Student: The target is nuclear transport factor 2 from Agaricomycetes: MADEIAKQFVQYYYATFDQNRASLAPLYRPNSALTWEKDQFKGHEAIVEKLTSLPSGVVHQVSTLDAQPSNETVASILVMVTGALVIDDNQPMQFSQTFHLLPDGGSYYIFNDIFRLNLG

The starting design is a 77-residue minibinder: MSSSSSEREKIRAARREIRELVRRFESGELSPSLALDFRFFLASPDMKVFLRSPEGRRLKRRALRAFNRALRRYRRR

Structure prediction before any mutation:
């Protein structure tokens, strides 16, 4: 159940990020936070501005996906992704990303988003 | 005035940026955030225009060599 939601979310998230990342805006809220390597962004406006400032030509390749309920009473989900980030024709770079998804009106939004590059 | 001043400014900025990256990598500086910035920077439209020039191609090769040396050192620590 959490696994099924997380799989659909991650597939949508990276497809949208790679093709039309401005359309990710509805997934973020004023209380959302993004950690992008060492930089921190709070609120959907700052987060979307950061993501849309990145060049095109990004492809995410998911290697592993894990999901767990993050609360016993709230239907929140912790999602961990590892994979490769390919930019243009350059060599892939390994990354990890964690999403903390909170329920809101029958759907989910990103409360926390943590992205790290793994150089080895 | 054969080209726009805005285009010349973008090329000057791109040249300045890649020269700074070369200097940092050659000094042995590397971090995950710097590596990511470098790869996204290479993919930016203004940089791609500059990189089509002979000077841009030379600087790209130098930056990649320096990056790869810095990366190998980073992985061994």
């Amino acid at each position: 159940m959490a696994d099924e939601i997380a799989k659909q979310f991650v597939q949508y998230y990276y497809a949208t990020f790679d093709q039309n990342r401005a359309s990710l805006a509805p997934l973020y809220r004023p209380n959302s936070a993004l950690t992008w390597e060492k930089d921190q962004f709070k609120g959907h406006e700052a987060i979307v501005e950061k993501l849309t400032s990145l060049p095109s030509g990004v492809v995410h390749q998911v290697s592993t996906l894990d999901a767990q309920p993050s609360n016993e009473t709230v239907a929140s989900i912790l999602v961990m992704v590892t994979g490769a980030l390919v930019i243009d024709d350059n060599q892939p770079m390994q990354f990890s990303q964690t999403f903390h998804l909170l329920p809101d009106g029958g759907s989910y939004y990103i409360f926390n988003d943590i992205f790290r590059l793994n150089l080895g | 005035m054969s080209s726009s001043s805005s285009e010349r400014e973008k090329i000057r900025a791109a040249r300045r940026e890649i020269r700074e990256l070369v200097r940092r990598f050659e000094s042995g500086e590397l971090s995950p955030s710097l590596a990511l910035d470098f790869r996204f920077f290479l993919a930016s439209p203004d940089m791609k225009v500059f990189l089509r020039s002979p000077e841009g191609r030379r600087l790209k090769r130098r930056a990649l060599r320096a990056f790869n040396r810095a990366l190998r050192r980073y992985r061994r620590r």

How does it sit on the target?

Tutor: Every structure and outcome here is computed, not measured. The binder's second helix sets Leu36 and Phe40 against a hydrophobic patch around target Trp36. Binder Arg39 hydrogen-bonds to the backbone of target Gln91, and binder Lys48 pairs with target Asp88. Several more binder residues gather around Leu119, in a target loop.

Student: The first step is L30W/L36M. The binder's loop residue Leu30 touches target Leu119, and its Leu36 rests on the target's strand residues Trp36, Phe115 and Leu117. Is that harmful or helpful to the complex?

Tutor: It is predicted to be very harmful. No reliable pose emerges, so there are no new contacts to read. Tryptophan may be too bulky, or flexible methionine may fit the patch less well than leucine.

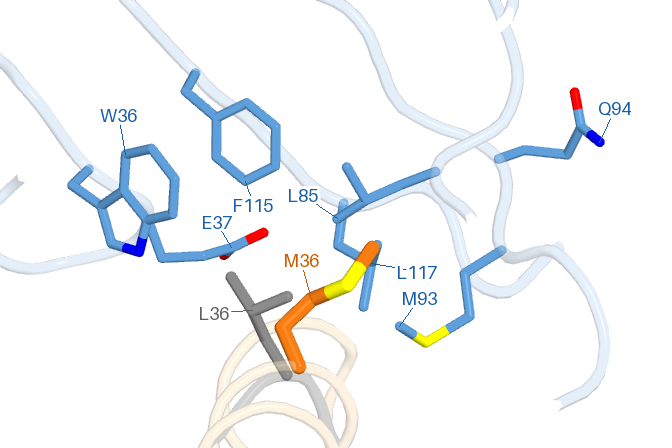
L36M laid onto the earlier pose, with the old side chain gray, the new one orange, and target residues including Trp36, Phe115 and Leu117 blue. Each close-up shows one of several predicted models, with close polar atoms joined by dashes; the text goes by what most predictions agree on, which may be fewer bonds.

Student: In helix 2, Ser33 meets target Glu37 and Ala35 meets target Leu119, whose backbone hydrogen-bonds to binder Arg75. S33A/A35E/R75K: keep or toss?

Tutor: Toss; predicted binding worsens greatly, and the binder's placement becomes uncertain. Glutamate puts a charge beside a hydrophobic side chain, and lysine may miss arginine's hydrogen bond, but no swap is isolated.

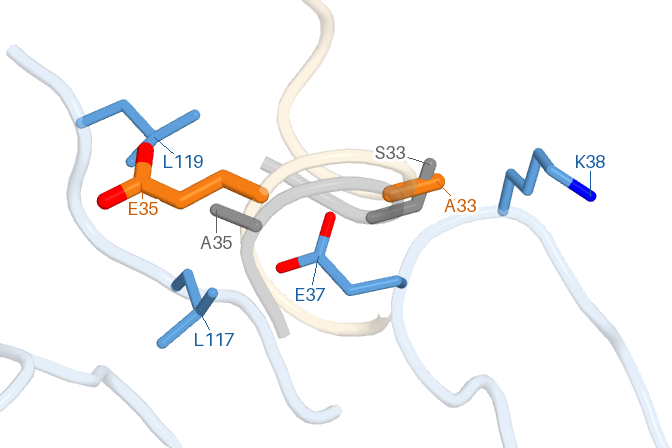
A35E and S33A, with target Glu37, Lys38, Leu117 and Leu119.

Student: Binder Arg39 touches target Met93 besides bonding to Gln91, and Arg75 reaches from helix 4 to the target's Leu119 backbone. So if I introduce R39K/R75Y, does binding go down?

Tutor: Yes, it is expected to drop steeply, with no dependable pose. Both swaps remove a guanidinium group that bonds to target backbone, which may explain the loss.

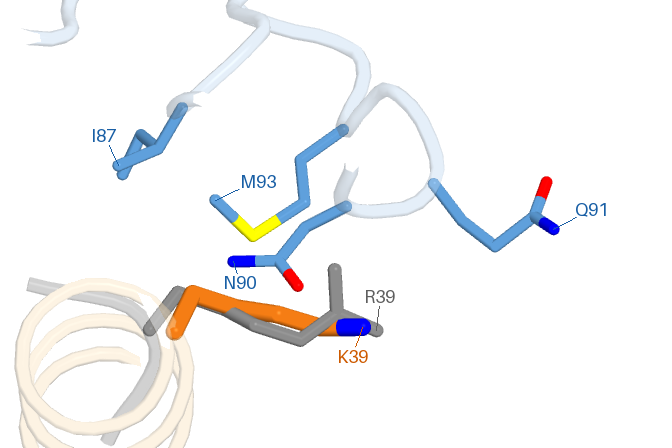
R39K, with target Ile87, Asn90, Gln91 and Met93.

Student: Could L30A/K48E give a tighter hold? Leu30 leans on target Leu119, and Lys48, in helix 3, forms the salt bridge with target Asp88.

Tutor: No, the modelled hold is much looser, without a clear docking position. Glutamate would probably repel that aspartate, while alanine offers less surface for packing.

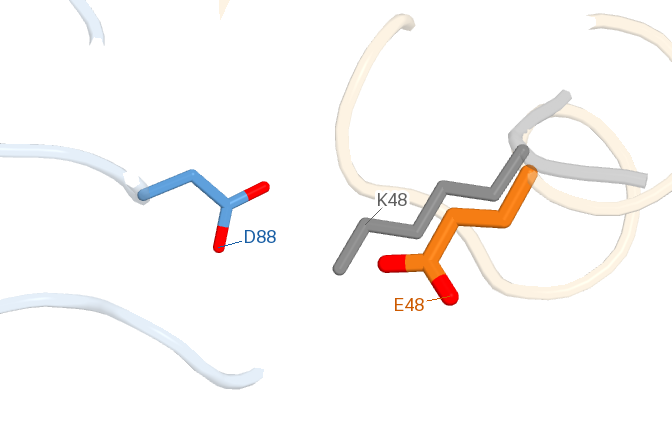
K48E laid onto the earlier pose, with target Asp88.

Student: Leu71, in the binder's fourth helix, also touches target Leu119. Does L71W help or harm?

Tutor: It harms the predicted complex severely. This swap alone leaves the pose unresolved, suggesting there is too little room for an indole ring.

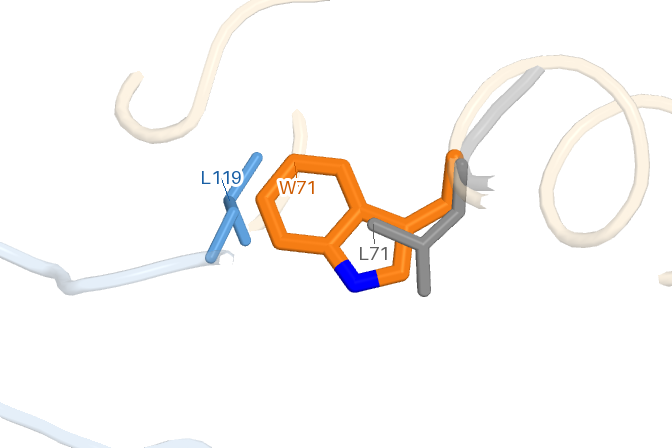
L71W laid onto the earlier pose, with target Leu119.

Student: L36K replaces the leucine lying on target Trp36, Phe115 and Leu117. Keep or toss, binding-wise?

Tutor: Toss; computed binding is far worse, and no convincing arrangement appears. Burying lysine's charge against hydrophobic side chains is probably too costly.

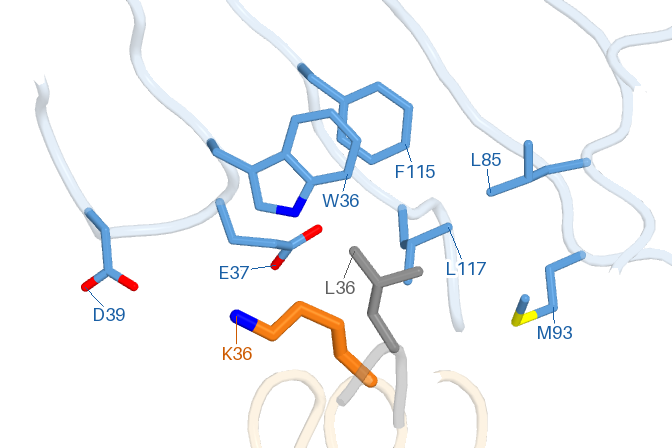
L36K, with target residues including Trp36, Phe115 and Leu117.

Student: Binder Leu30 contacts target Leu119, while Pro45, in helix 3, has no lasting target contact. If I introduce L30M/P45D, does binding go down?

Tutor: No, predicted binding goes up, and this becomes the running best. Met30 still touches target Leu119, and Asp45 finds no regular partner, so the contacts don't explain the gain. Both swaps carry forward.

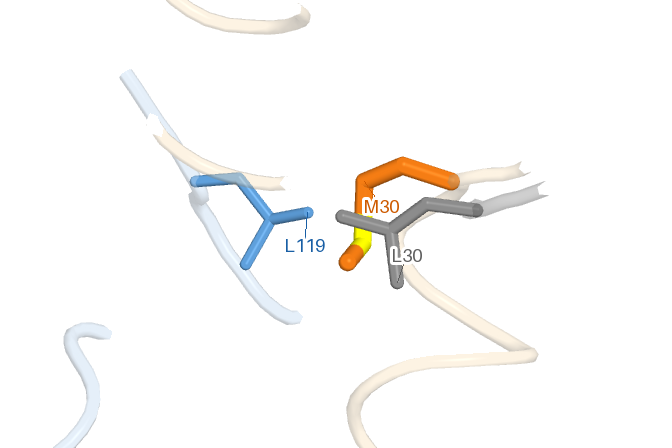
L30M, with target Leu119.

Student: Could P32L/L36V tighten the hold? Pro32, in helix 2, sits against target Leu119, and Leu36 still covers target Trp36, Phe115 and Leu117.

Tutor: No, a far looser hold is predicted, with no trustworthy pose. Valine is shorter and less suited to helices than leucine, and losing proline may alter the start of the helix. Either could be responsible.

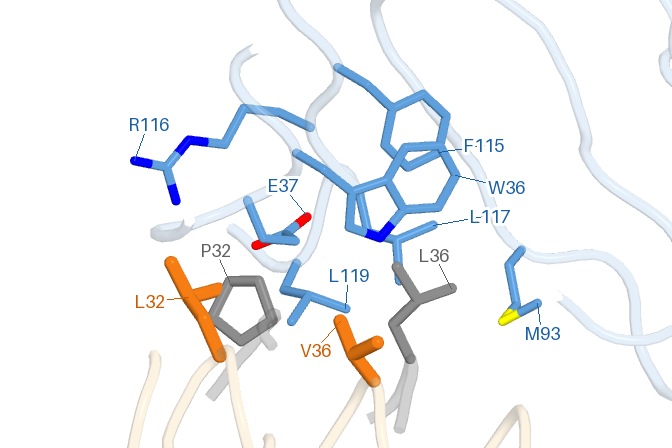
L36V and P32L, with target residues including Trp36, Phe115, Leu117 and Leu119.

Student: M30L/R39Y/Y74I changes Met30 and Tyr74, both against target Leu119, and Arg39, which meets target Gln91 and Met93. Harmful or helpful?

Tutor: Harmful, by the prediction. Tyr39 lies against target Asn90, Gln91 and Met93 and hydrogen-bonds to Gln91, though no longer to its backbone. Leu30 keeps target Leu119, but Ile74 only grazes it, and Leu36 loses target Phe115. The missing backbone bond and thinner packing may both matter.

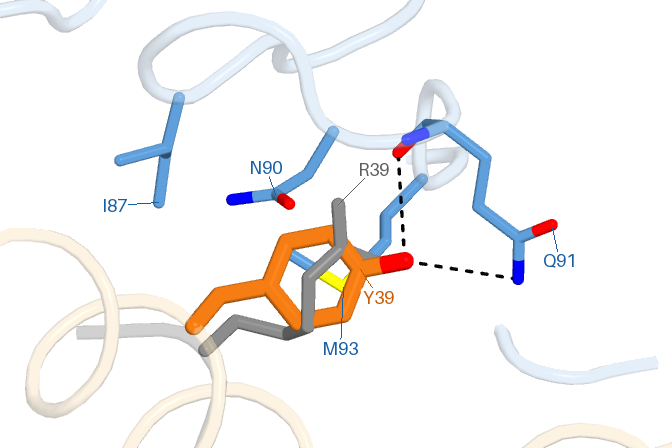
R39Y, with target Ile87, Asn90, Gln91 and Met93.

Student: In the running best, Ser33 touches target Lys38, and Arg39 meets target Met93 and the Gln91 backbone. S33K/R39M: keep or toss?

Tutor: Toss; modelled binding worsens. Lys33 gains a salt bridge with target Asp39, but the binder's Met39 contacts only target Asn90, and its Ala43 leaves target Pro55. Methionine's side chain cannot donate a hydrogen bond, and the new bridge apparently doesn't compensate.

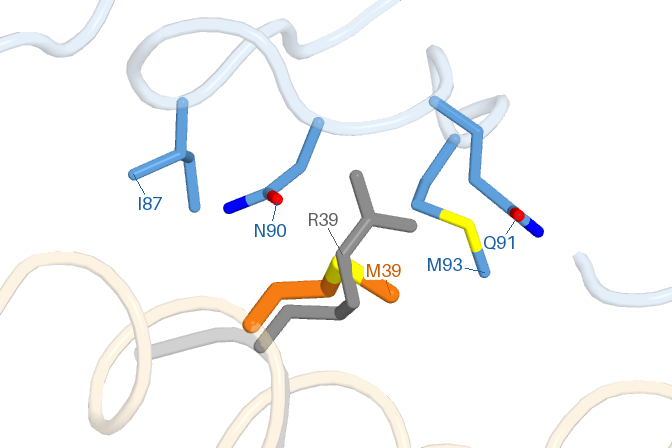
R39M, with target Ile87, Asn90, Gln91 and Met93.

Student: Binder Leu36 covers the strand patch, Phe40 meets target Trp36, Leu54, Pro55 and Ile87, and Arg75 bonds to target Leu119. With L36S/F40Y/R75G, does binding fall?

Tutor: Yes, it falls sharply in the prediction, and the binder has no settled position. Serine gives up hydrophobic surface, tyrosine brings a hydroxyl into nonpolar surroundings, and glycine removes a bonding side chain. Any might contribute.

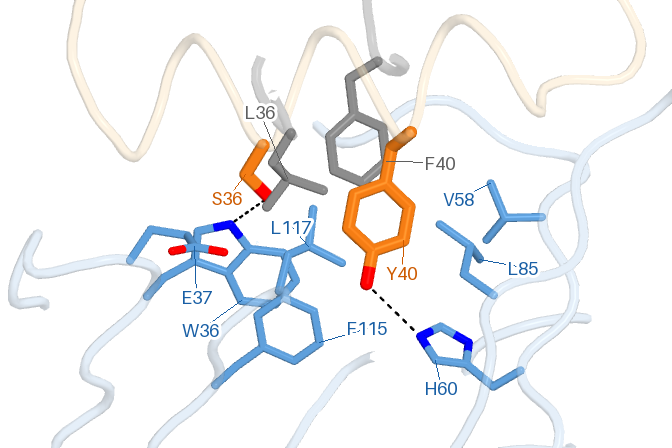
F40Y and L36S, with target residues including Trp36, Val58, Phe115 and Leu117.

Student: Could S4G/F40L/R52K give a tighter hold? Phe40 has those same partners, while binder Ser4, in helix 1, and Arg52, in helix 3, have no consistent target contact.

Tutor: Yes, a tighter hold is predicted, and all three join the running best. Leu40 keeps target Leu54, Pro55 and Ile87 but not Trp36, and binder Leu36 loses target Leu117. Gly4 and Lys52 gain no steady partners. Leucine may fit more comfortably, but the lost contacts don't explain a gain, and no swap can take sole credit.

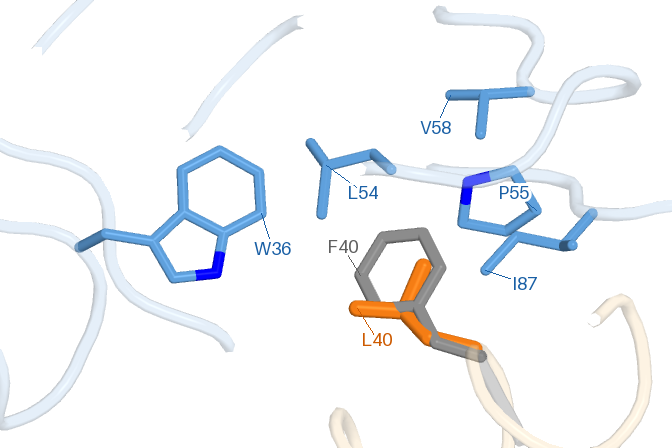
F40L, with target Trp36, Leu54, Pro55, Val58 and Ile87.

Student: Binder Pro32 and Tyr74 touch target Leu119, and Leu36 now rests on target Trp36 and Phe115. Is P32K/L36Y/Y74I harmful or helpful?

Tutor: Very harmful, as modelled, leaving no credible pose. Tyrosine may be too large and polar for the strand patch, and the other swaps may loosen the packing around target Leu119.

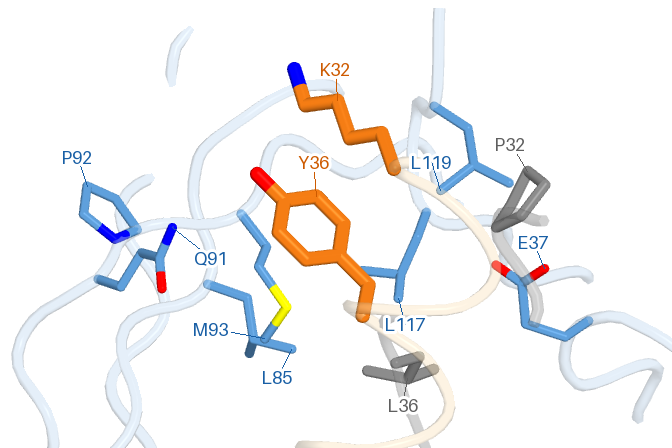
L36Y and P32K, with target residues including Leu85, Met93, Leu117 and Leu119.

Student: R39Q replaces the arginine that touches target Met93 and bonds to the Gln91 backbone. Keep or toss?

Tutor: Keep; predicted binding improves, giving a new running best. Gln39 preserves both contacts and adds packing and hydrogen bonds with target Asn90, including one involving backbone. Binder Leu36 regains target Leu117 and loses Phe115. The shorter amide, able both to donate and to accept hydrogen bonds, seems well matched to this target loop.

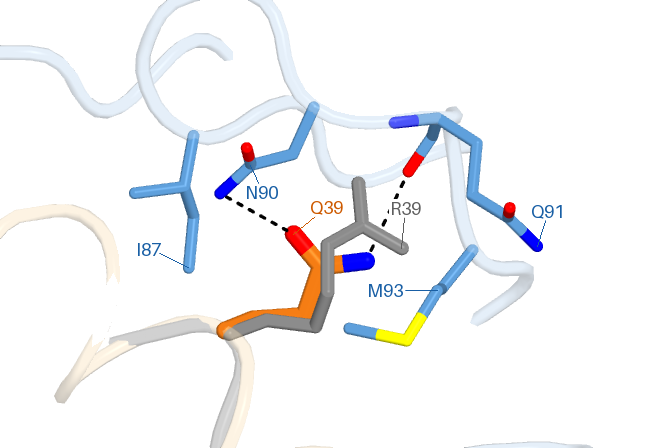
R39Q, with target Ile87, Asn90, Gln91 and Met93.

Student: Leu36 now lies on target Trp36 and Leu117, and Leu42, farther along helix 2, just brushes target Asn90. If I introduce L36F/L42I, does binding go down?

Tutor: Yes, computed binding drops a long way, and the pose becomes unreliable. Phenylalanine is hydrophobic too, so shape may matter at binder position 36, although beta-branched Ile42 could also disturb the helix.

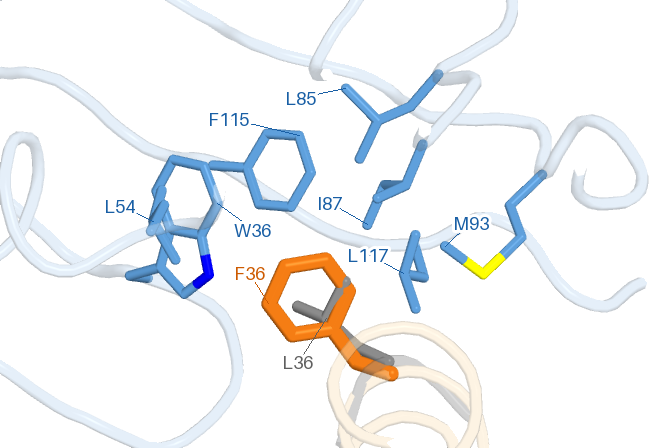
L36F, with target residues including Trp36, Met93, Phe115 and Leu117.

Student: Leu64, in the binder's fourth helix, has no persistent target contact. Could L64K tighten the hold?

Tutor: No, the predicted hold stays similar, and the swap isn't carried forward. Lys64 only skims target Asn90, probably too lightly to matter.

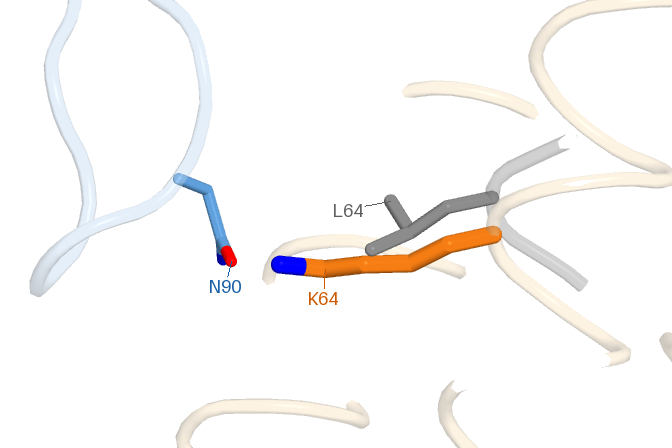
L64K, with target Asn90.

Student: Which design is best overall?

Tutor: The one carrying S4G/L30M/R39Q/F40L/P45D/R52K, which has a confidently modelled interface and is predicted to bind far better than the start: MSSGSSEREKIRAARREIRELVRRFESGEMSPSLALDFQLFLASDDMKVFLKSPEGRRLKRRALRAFNRALRRYRRR

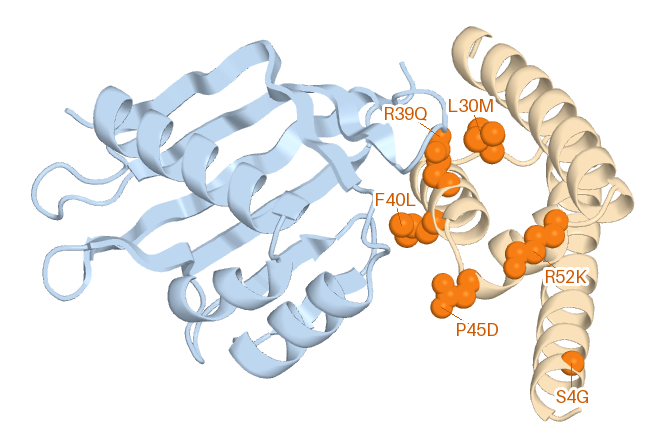
The whole final complex, with the target pale blue, the binder pale orange and the side chains that differ from the start as orange spheres.

Student: So what does this target want from a binder?

Tutor: The predictions favor a helix laying medium-sized aliphatic side chains on the hydrophobic patch: Leu36 on target Trp36 and Leu117, Leu40 on target Leu54, Pro55 and Ile87, with little Ala43 also meeting target Pro55. Every variant replacing binder Leu36 fares far worse, though only lysine is tested alone.

At binder position 39 they favor glutamine, which hydrogen-bonds to both target Asn90 and the Gln91 backbone. That is the only gain traced to a single swap. Lys48 supplies a positive partner for target Asp88. Around target Leu119, the favored binder places Met30, Pro32, Ala35, Leu71 and Tyr74, with Arg75 bonding to the target backbone.

The predictions argue against lysine at binder position 36 and tryptophan at 71. Less certainly, since those swaps come in combinations, they discourage resizing Leu36, placing acids at 35 or 48, and giving up the hydrogen bonds to the target's backbone.